A methionine on a surface helix, neighbored by alanines, an isoleucine and several basic residues, marks the site studied here. The target is a ChbG/HpnK family deacetylase from Burkholderiaceae, and its partner is a 66-residue minibinder.

Target: MKGVIINADDFGYDDDTFQATVACFDAGLLTSATILAGSPATAHACQYARDNHSRFSFGLHFNIVEGRRPHGASSTLCRKDGSLFPPKIQRARAMAGLIDAADIRREFRLQLDELRDHGVNVSHVDGHGHLHKYPAVMRVLRDEMLRAGIERVRPPQNCYFLKNHMRGAMNVMLLRHFNGLRSPDFYVGADTRQQGWALRLPAMLPEGVTEMSVHPGFAEPWRREEGEPLMHPTPLATAFRQAGVVLMRYHDI

Starting binder: MESKDSHDDDGLSFDEVVADVTEILRAVAEKLSDDELRALLYWWLAADGDPYDVAFAKRVFRELRK

A model of the two together, with the target as the first chain:
């Protein structure tokens, strides 16, 4: 069986991304979204999740790479002014052992608590800037997710058109930090550099479940490019049917 | 050409981020062979075949091996 989960990242980032994500849900191919805590539209995203939890899956888009934390000056995740280190720098810090596990744990609990306090049934976790794939981060997230009863997580590897078999070997090595959790078998991001990027995907999907992530929005060109195949869904929906690919929610795994 | 990740660099230039990451990884890189360092940078740091991330990883490799 071939299945696809289409997840909208950054749900709640701002009103623009909120409205675009809702439009993608309405159009029929989007089945899941992960919510950014502490963002301008977080409350709207959480309300939508409460109202639609029987139809779609909603998770936490765990953020350690964007914005300011009120007491961040004492956190190894943050610069002295309380701002989180940006993605490439935070990735390097994770790789170099410069992030304290307790700081990751604190952030996870704060962000999860915010969503749960808004009534969200959190089905899965992924990482803003893909930070969840780094062992120093994932070891903490795994334990905290299991403690909180959250069993589903985005896999660590992007399988761009499934031709990067060396990344498959890296995925096997990273999966040891995911023990006790469930994931789609594969993950692909939106590679909008290639014409027809979305329409090519269904025929290339292997047996098993693939997650495809998108970042919808109307204001920014890159977000419009990622959302376009979902906003005008008939060509992609037809391609999924022709390839025998079943749409799935994160809860279905 | 820009990825979602490049928008989150707090307005730092490409060269500034390269310099910061290079300094952070210097001690780790000293313990690695060239092949091990390429695997670290290309497969872990360069996300998903994005040309921006690949260029970034190649540049950091060159700086660490000067």
């Amino acid at each position: 069986m071939k299945g696809v989960i289409i997840n909208a990242d950054d749900f709640g980032y701002d009103d623009d991304t909120f409205q675009a994500t809702v439009a993608c849900f309405d159009a029929g191919l989007l089945t899941s979204a992960t919510i950014l805590a502490g963002s301008p539209a977080t409350a709207h995203a959480c309300q939508y999740a409460r109202d639609n939890h029987s139809r779609f899956s909603f998770g936490l888009h765990f953020n350690i790479v964007e914005g300011r934390r009120p007491h961040g000056a004492s956190s190894t995740l943050c610069r002295k002014d309380g701002s989180l280190f940006p993605p490439k720098i935070q990735r390097a810090r994770a790789m170099a052992g410069l992030i304290d596990a307790a700081d990751i744990r604190r952030e996870f609990r704060l962000q999860l608590d915010e969503l749960r306090d808004h009534g969200v049934n959190v089905s899965h976790v992924d990482g803003h800037g893909h930070l969840h794939k780094y062992p120093a981060v994932m070891r903490v997230l795994r334990d905290e997710m299991l403690r909180a009863g959250i069993e589903r997580v985005r896999p660590p590897q992007n399988c761009y058109f499934l031709k990067n078999h060396m990344r498959g070997a890296m995925n096997v090595m990273l999966l040891r930090h995911f023990n006790g959790l469930r994931s789609p078998d594969f993950y692909v991001g939106a590679d909008t550099r290639q014409q027809g990027w979305a329409l090519r995907l269904p025929a290339m999907l292997p047996e098993g479940v693939t997650e495809m992530s998108v970042h919808p929005g109307f204001a920014e060109p890159w977000r419009r490019e990622e959302g376009e195949p979902l906003m005008h869904p008939t060509p992609l929906a037809t391609a999924f049917r022709q390839a025998g690919v079943v749409l799935m929610r994160y809860h279905d795994i | 050409m820009e990825s979602k990740d490049s928008h989150d660099d707090d307005g730092l230039s490409f060269d500034e981020v390269v310099a910061d990451v290079t300094e952070i990884l210097r001690a780790v890189a000293e313990k690695l062979s060239d092949d091990e360092l390429r695997a670290l940078l290309y497969w872990w740091l360069a996300a998903d075949g994005d040309p921006y991330d690949v260029a970034f990883a190649k540049r950091v490799f060159r700086e660490l091996r000067k």

All structures and shifts in binding come from computation, not experiment. Each step alters the incumbent, the best design so far, and swaps carry forward only if they improve on it. Swapped residues belong to the binder, and the residues they touch to the target.

## Step 1

D53 in helix 4 forms a salt bridge with target K88. What does D53→Y do?

Prediction: The rank is about the same. Tyrosine rests against K88, perhaps making up for the lost charge pair.

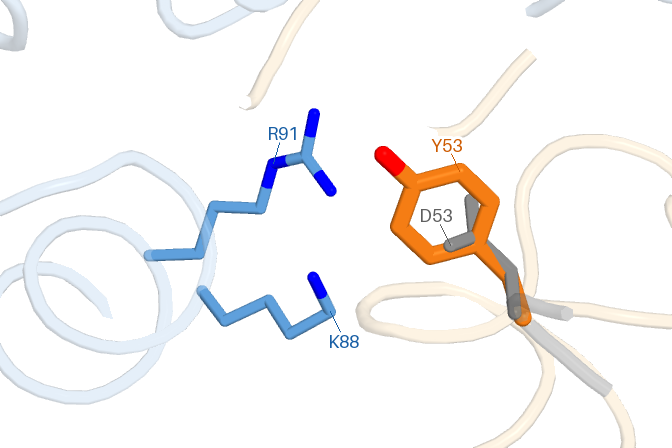
D53→Y near K88 and R91, with the old side chain gray, the new orange and target residues blue. These views use one predicted model apiece and draw its polar contacts as dashes; the text goes by what most predictions agree on, which may be fewer bonds.

## Step 2

L40 in helix 3 lies against target M95. How does L40→P fare?

Prediction: It ranks worse. Proline hardly reaches M95 and, lacking a backbone NH, probably disturbs the helix.

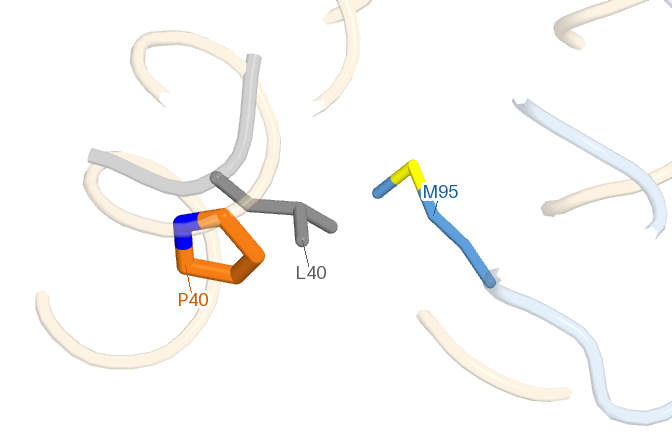
L40→P beside target M95.

## Step 3

The binder's loop residue D10 grazes target R79, L84 and P86. Does D10→E matter?

Prediction: Little changes in rank. Glutamate finds no lasting partner and binder D48 leaves target N158, suggesting these contacts are minor.

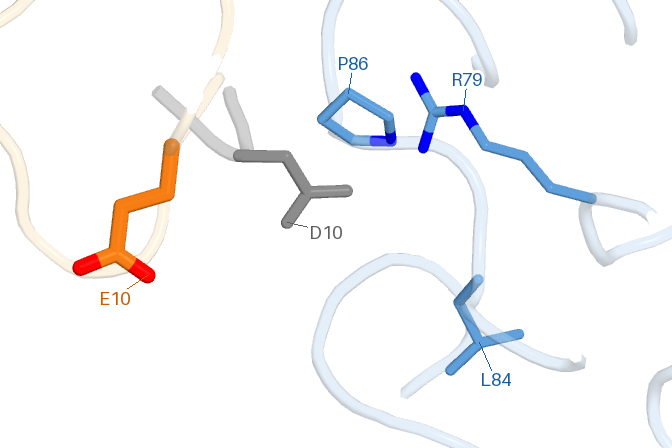
D10→E near target R79, L84 and P86.

## Step 4

W44 in helix 3 touches target M95, Y134, P135, M170 and L174, with a backbone hydrogen bond to Y134. What follows from W44→M?

Prediction: The variant is predicted to bind far more tightly and becomes the incumbent. Methionine keeps M95 and Y134, adds R91 and A92, and gains a backbone hydrogen bond to R91. The binder shifts, bringing its V17, V21 and W43 against target I89, K88 and K133 respectively. A slim, flexible chain probably lets it settle where the rigid ring cannot.

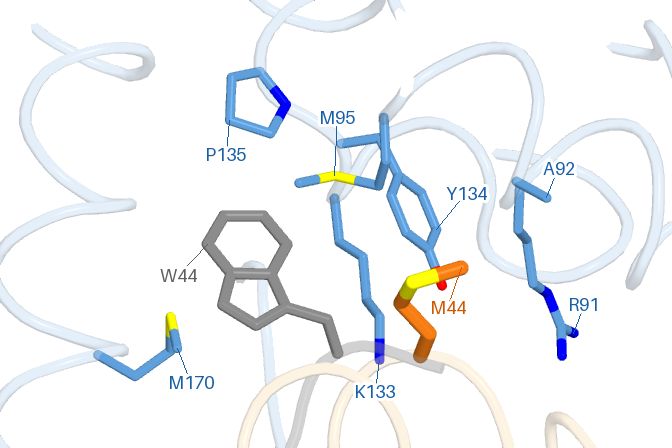
W44→M among target R91, A92, M95 and Y134.

## Step 5

Loop residue A47 brushes target K133 and Q157. What comes of A47→L?

Prediction: It roughly ties with the incumbent. Leucine meets R91 and binder W43 hydrogen-bonds to target N171, without evident benefit.

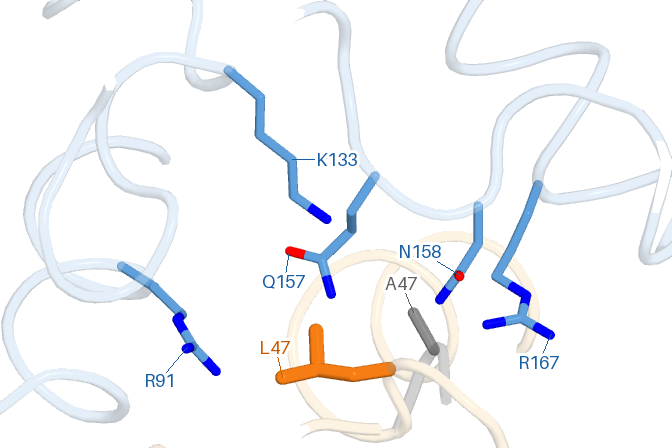
A47→L near target R91, K133 and Q157.

## Step 6

D5 in helix 1 hydrogen-bonds to the backbone of target G129, near the like-charged target D10. V21 in helix 2 nestles against K88, I89 and A92. How do D5→H and V21→A fare together?

Prediction: The pair is expected to bind more weakly. Histidine only skims K88, and alanine I89 and A92. The binder shifts, and despite new contacts elsewhere, its W43 loses target K133, Y134 and L174. Reduced hydrophobic packing may be responsible, but neither swap is tested alone.

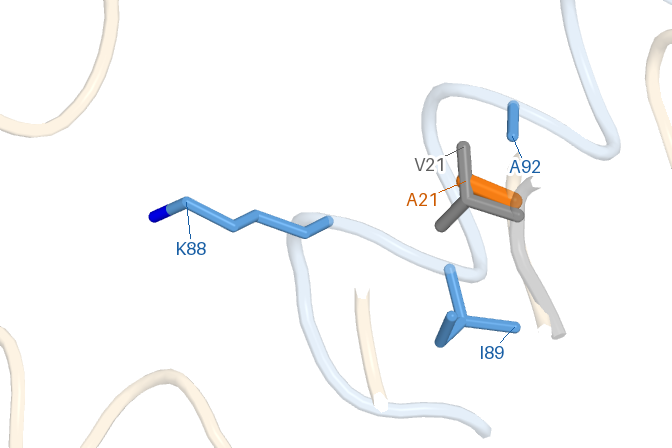
V21→A beside target K88, I89 and A92.

## Step 7

In the loop before helix 4, D48 makes a backbone hydrogen bond to target R193, which D50 lightly touches. What happens with D48→A and D50→A?

Prediction: The design ranks far worse. No reliable bound arrangement emerges, so its contacts cannot be read. The aspartates may shape the loop or complement the arginine's positive charge, though their separate roles are unknown.

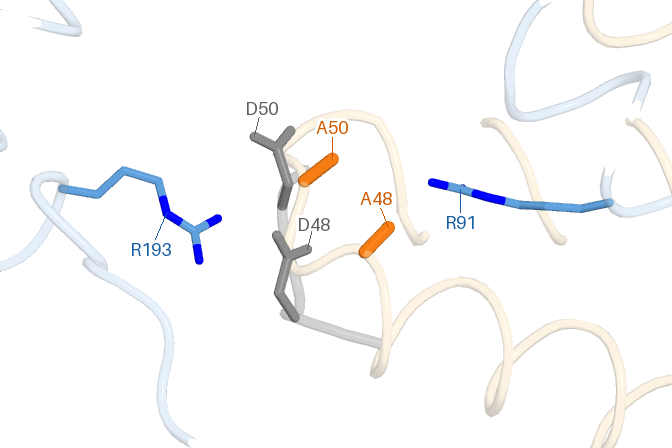
D48→A and D50→A laid onto the earlier pose, near target R91 and R193.

## Step 8

Binder D5 still sits against target G129, close to target D10. What does D5→E bring?

Prediction: The rank scarcely moves. The longer acid forms a salt bridge with R91, possibly an even trade for the G129 hydrogen bond.

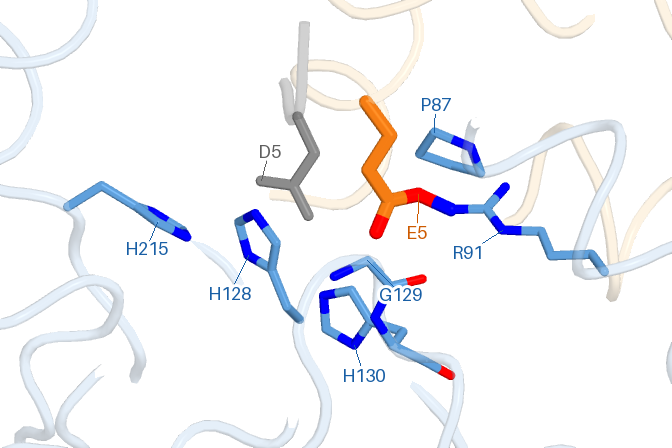
D5→E near target R91, G129 and H130.

## Step 9

K4 in helix 1 hydrogen-bonds to target T192, lies on W222 and pairs with E226. I24 in helix 2 touches A92 and R93. What is the effect of K4→Y with I24→M?

Prediction: Modelled binding is much weaker. Tyrosine holds no steady contact, while methionine keeps both partners and adds I89. The binder shifts, parting its V28 from target A96. Either swap, or their combination, could be unseating it.

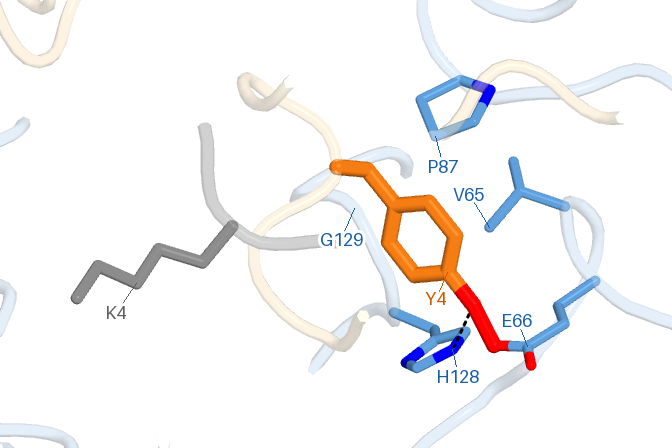
K4→Y near target E66, P87 and H128, with the old binder laid onto the new pose.

## Step 10

Loop residue D8 just reaches target P86 and P87, and D20 in helix 2 leans on I89. Where do D8→Y and D20→E leave the design?

Prediction: It ranks better and becomes the incumbent, with M44 retained. Tyrosine lies against E66, P86 and P87. Glutamate keeps I89 and takes over a salt bridge to target R79 from binder D10. Aromatic rings suit proline surfaces, and removing an acid near E66 may ease repulsion, but the credit cannot be divided between the swaps.

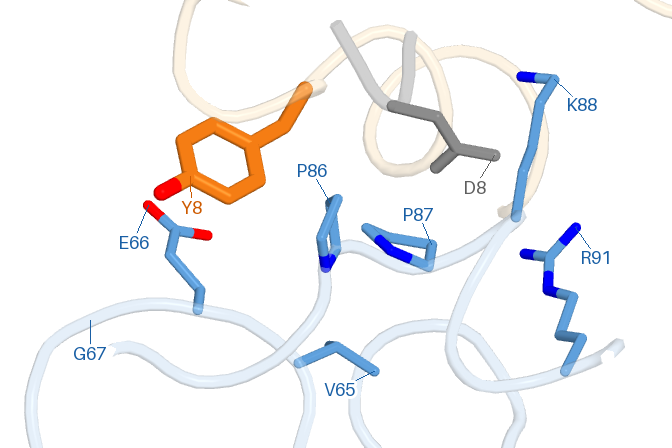
D8→Y beside target E66, P86 and P87.

## Step 11

K4 now touches target W222 and pairs with E226, while A47 makes a backbone hydrogen bond to R167. What about K4→R with A47→P?

Prediction: The result is roughly level. Arginine only brushes A190 and E226, and proline K133 and Y160. The contacts do not explain why these losses are tolerated.

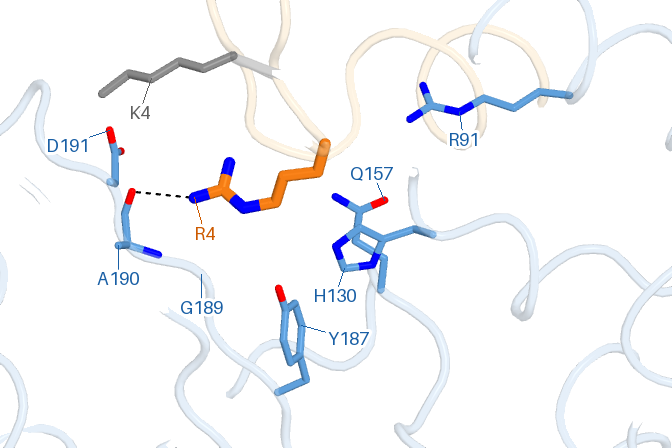
K4→R near target G189, A190 and D191, with the old binder laid onto the new pose.

## Step 12

In helix 1, E2 forms salt bridges with target R91 and K133 and touches H130, while S6 makes a backbone hydrogen bond to K88. How do E2→L and S6→G compare with the incumbent?

Prediction: They rank about equally. Leucine grazes P87 and W222 and glycine has no stable partner, so the original bonds may contribute little overall.

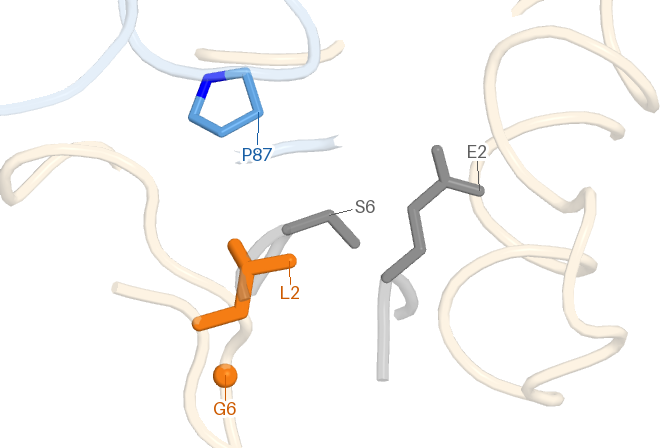
E2→L and S6→G near target P87, with the old binder laid onto the new pose.

## Step 13

M1, at the binder's tip, rests on target G189 and A190, while A39 in helix 3 has no regular partner. What do M1→Q and A39→T change?

Prediction: Computed binding stays similar. Glutamine loses hold and threonine barely meets M170, suggesting both positions are peripheral.

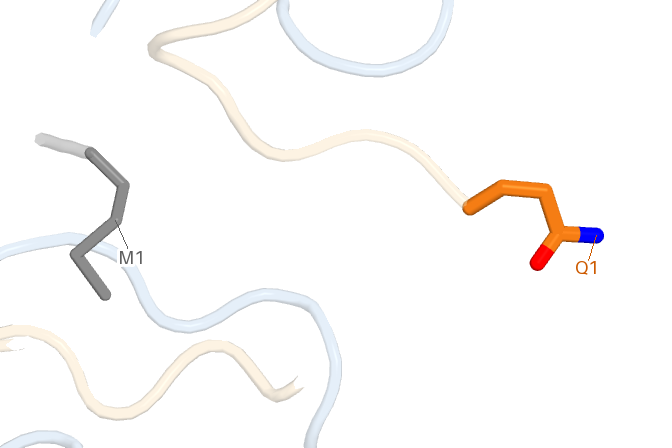
M1→Q, with the old binder laid onto the new pose and no target residue near enough to draw.

## Step 14

M1 touches target G189 and A190, and E2 engages R91, H130 and K133. What results from M1→Y with E2→L?

Prediction: Neither gain nor loss stands out. Tyrosine skims target R193, which binder D50 now lies against, and leucine makes no lasting contact. The binder's tip seems tolerant.

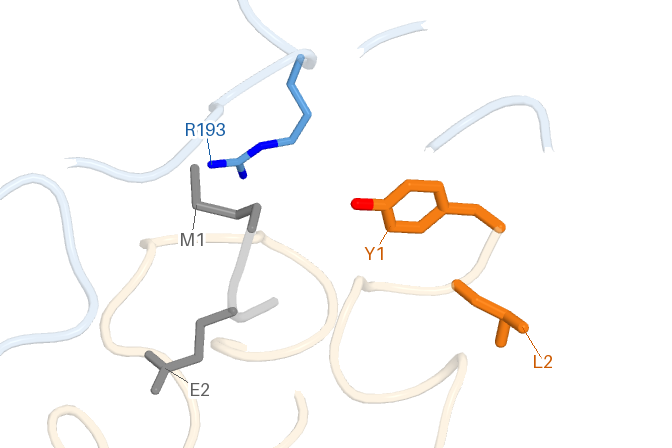
M1→Y and E2→L near target R193, with the old binder laid onto the new pose.

## Step 15

Binder D10 now rests on target P86. How does D10→G rank?

Prediction: It ranks much as the incumbent does. Glycine keeps only a faint touch on P86, so this loop side chain appears dispensable.

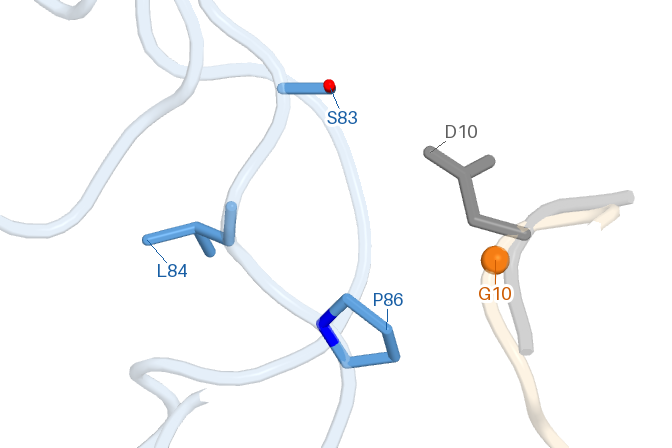
D10→G near target S83, L84 and P86.

## Step 16

K4 lies on target W222 and pairs with E226. What does K4→R do alone?

Prediction: Expected binding is essentially unchanged. Arginine preserves both interactions, as befits another long, positive side chain.

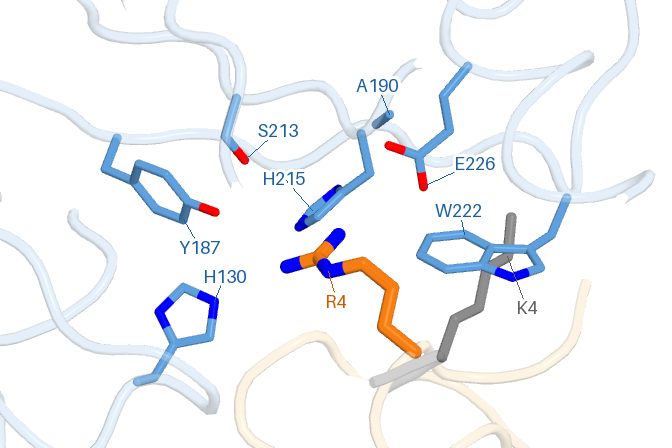
K4→R beside target W222 and E226.

## Step 17

Loop residue L12 brushes target R79 and I89, and L25 in helix 2 sits against A92. How do L12→W and L25→W turn out?

Prediction: The variant ranks far worse. W12 covers R79 and I89, while W25 touches A92 and M95 and hydrogen-bonds to the A92 backbone. However, binder E20 loses its salt bridge with target R79, and binder V21 leaves target K88. One or both rings probably crowd out established contacts.

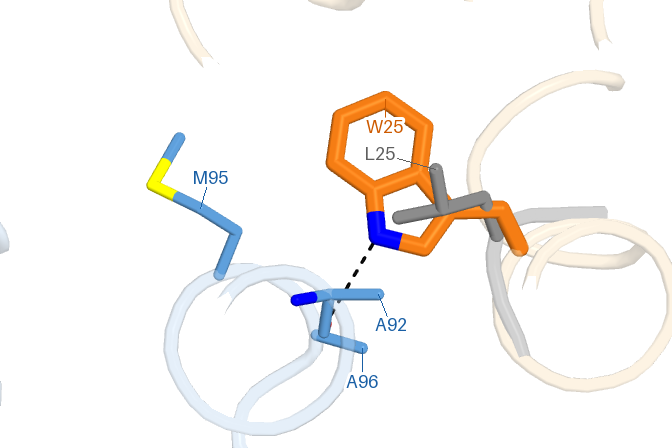
L25→W beside target A92, M95 and A96.

## What this target wants

The best design is the one from step 10, which carries D8→Y, D20→E and W44→M and ranks far better than the start.

Final binder: MESKDSHYDDGLSFDEVVAEVTEILRAVAEKLSDDELRALLYWMLAADGDPYDVAFAKRVFRELRK

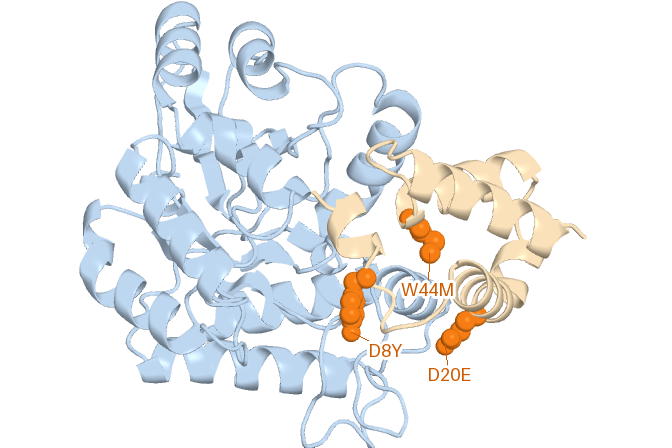
The final complex, with the target pale blue, the binder pale orange and side chains changed from the start as orange spheres.

The predictions favor moderately sized hydrophobic side chains along the target helix from K88 to A96, supplied by binder V17, V21, I24, L25 and V28. Methionine in place of tryptophan at binder position 44 is the clearest single gain, with neighboring W43 covering target K133, Y134, M170 and L174.

Around this core, they favor binder Y8 and E20 as a pair, facing the target's prolines and R79. They also favor keeping the binder's acidic loop at 48 and 50 near target R193, and accept lysine or arginine at 4 beside target W222 and E226. Binder positions 1, 2, 6, 10, 39, 47 and 53 tolerate the swaps tried.

The predictions disfavor proline at 40 in helix 3, along with the paired swaps to alanines at 48 and 50, tryptophans at 12 and 25, H5 with A21, and Y4 with M24. Added bulk or an extra contact does not by itself bring tighter predicted binding.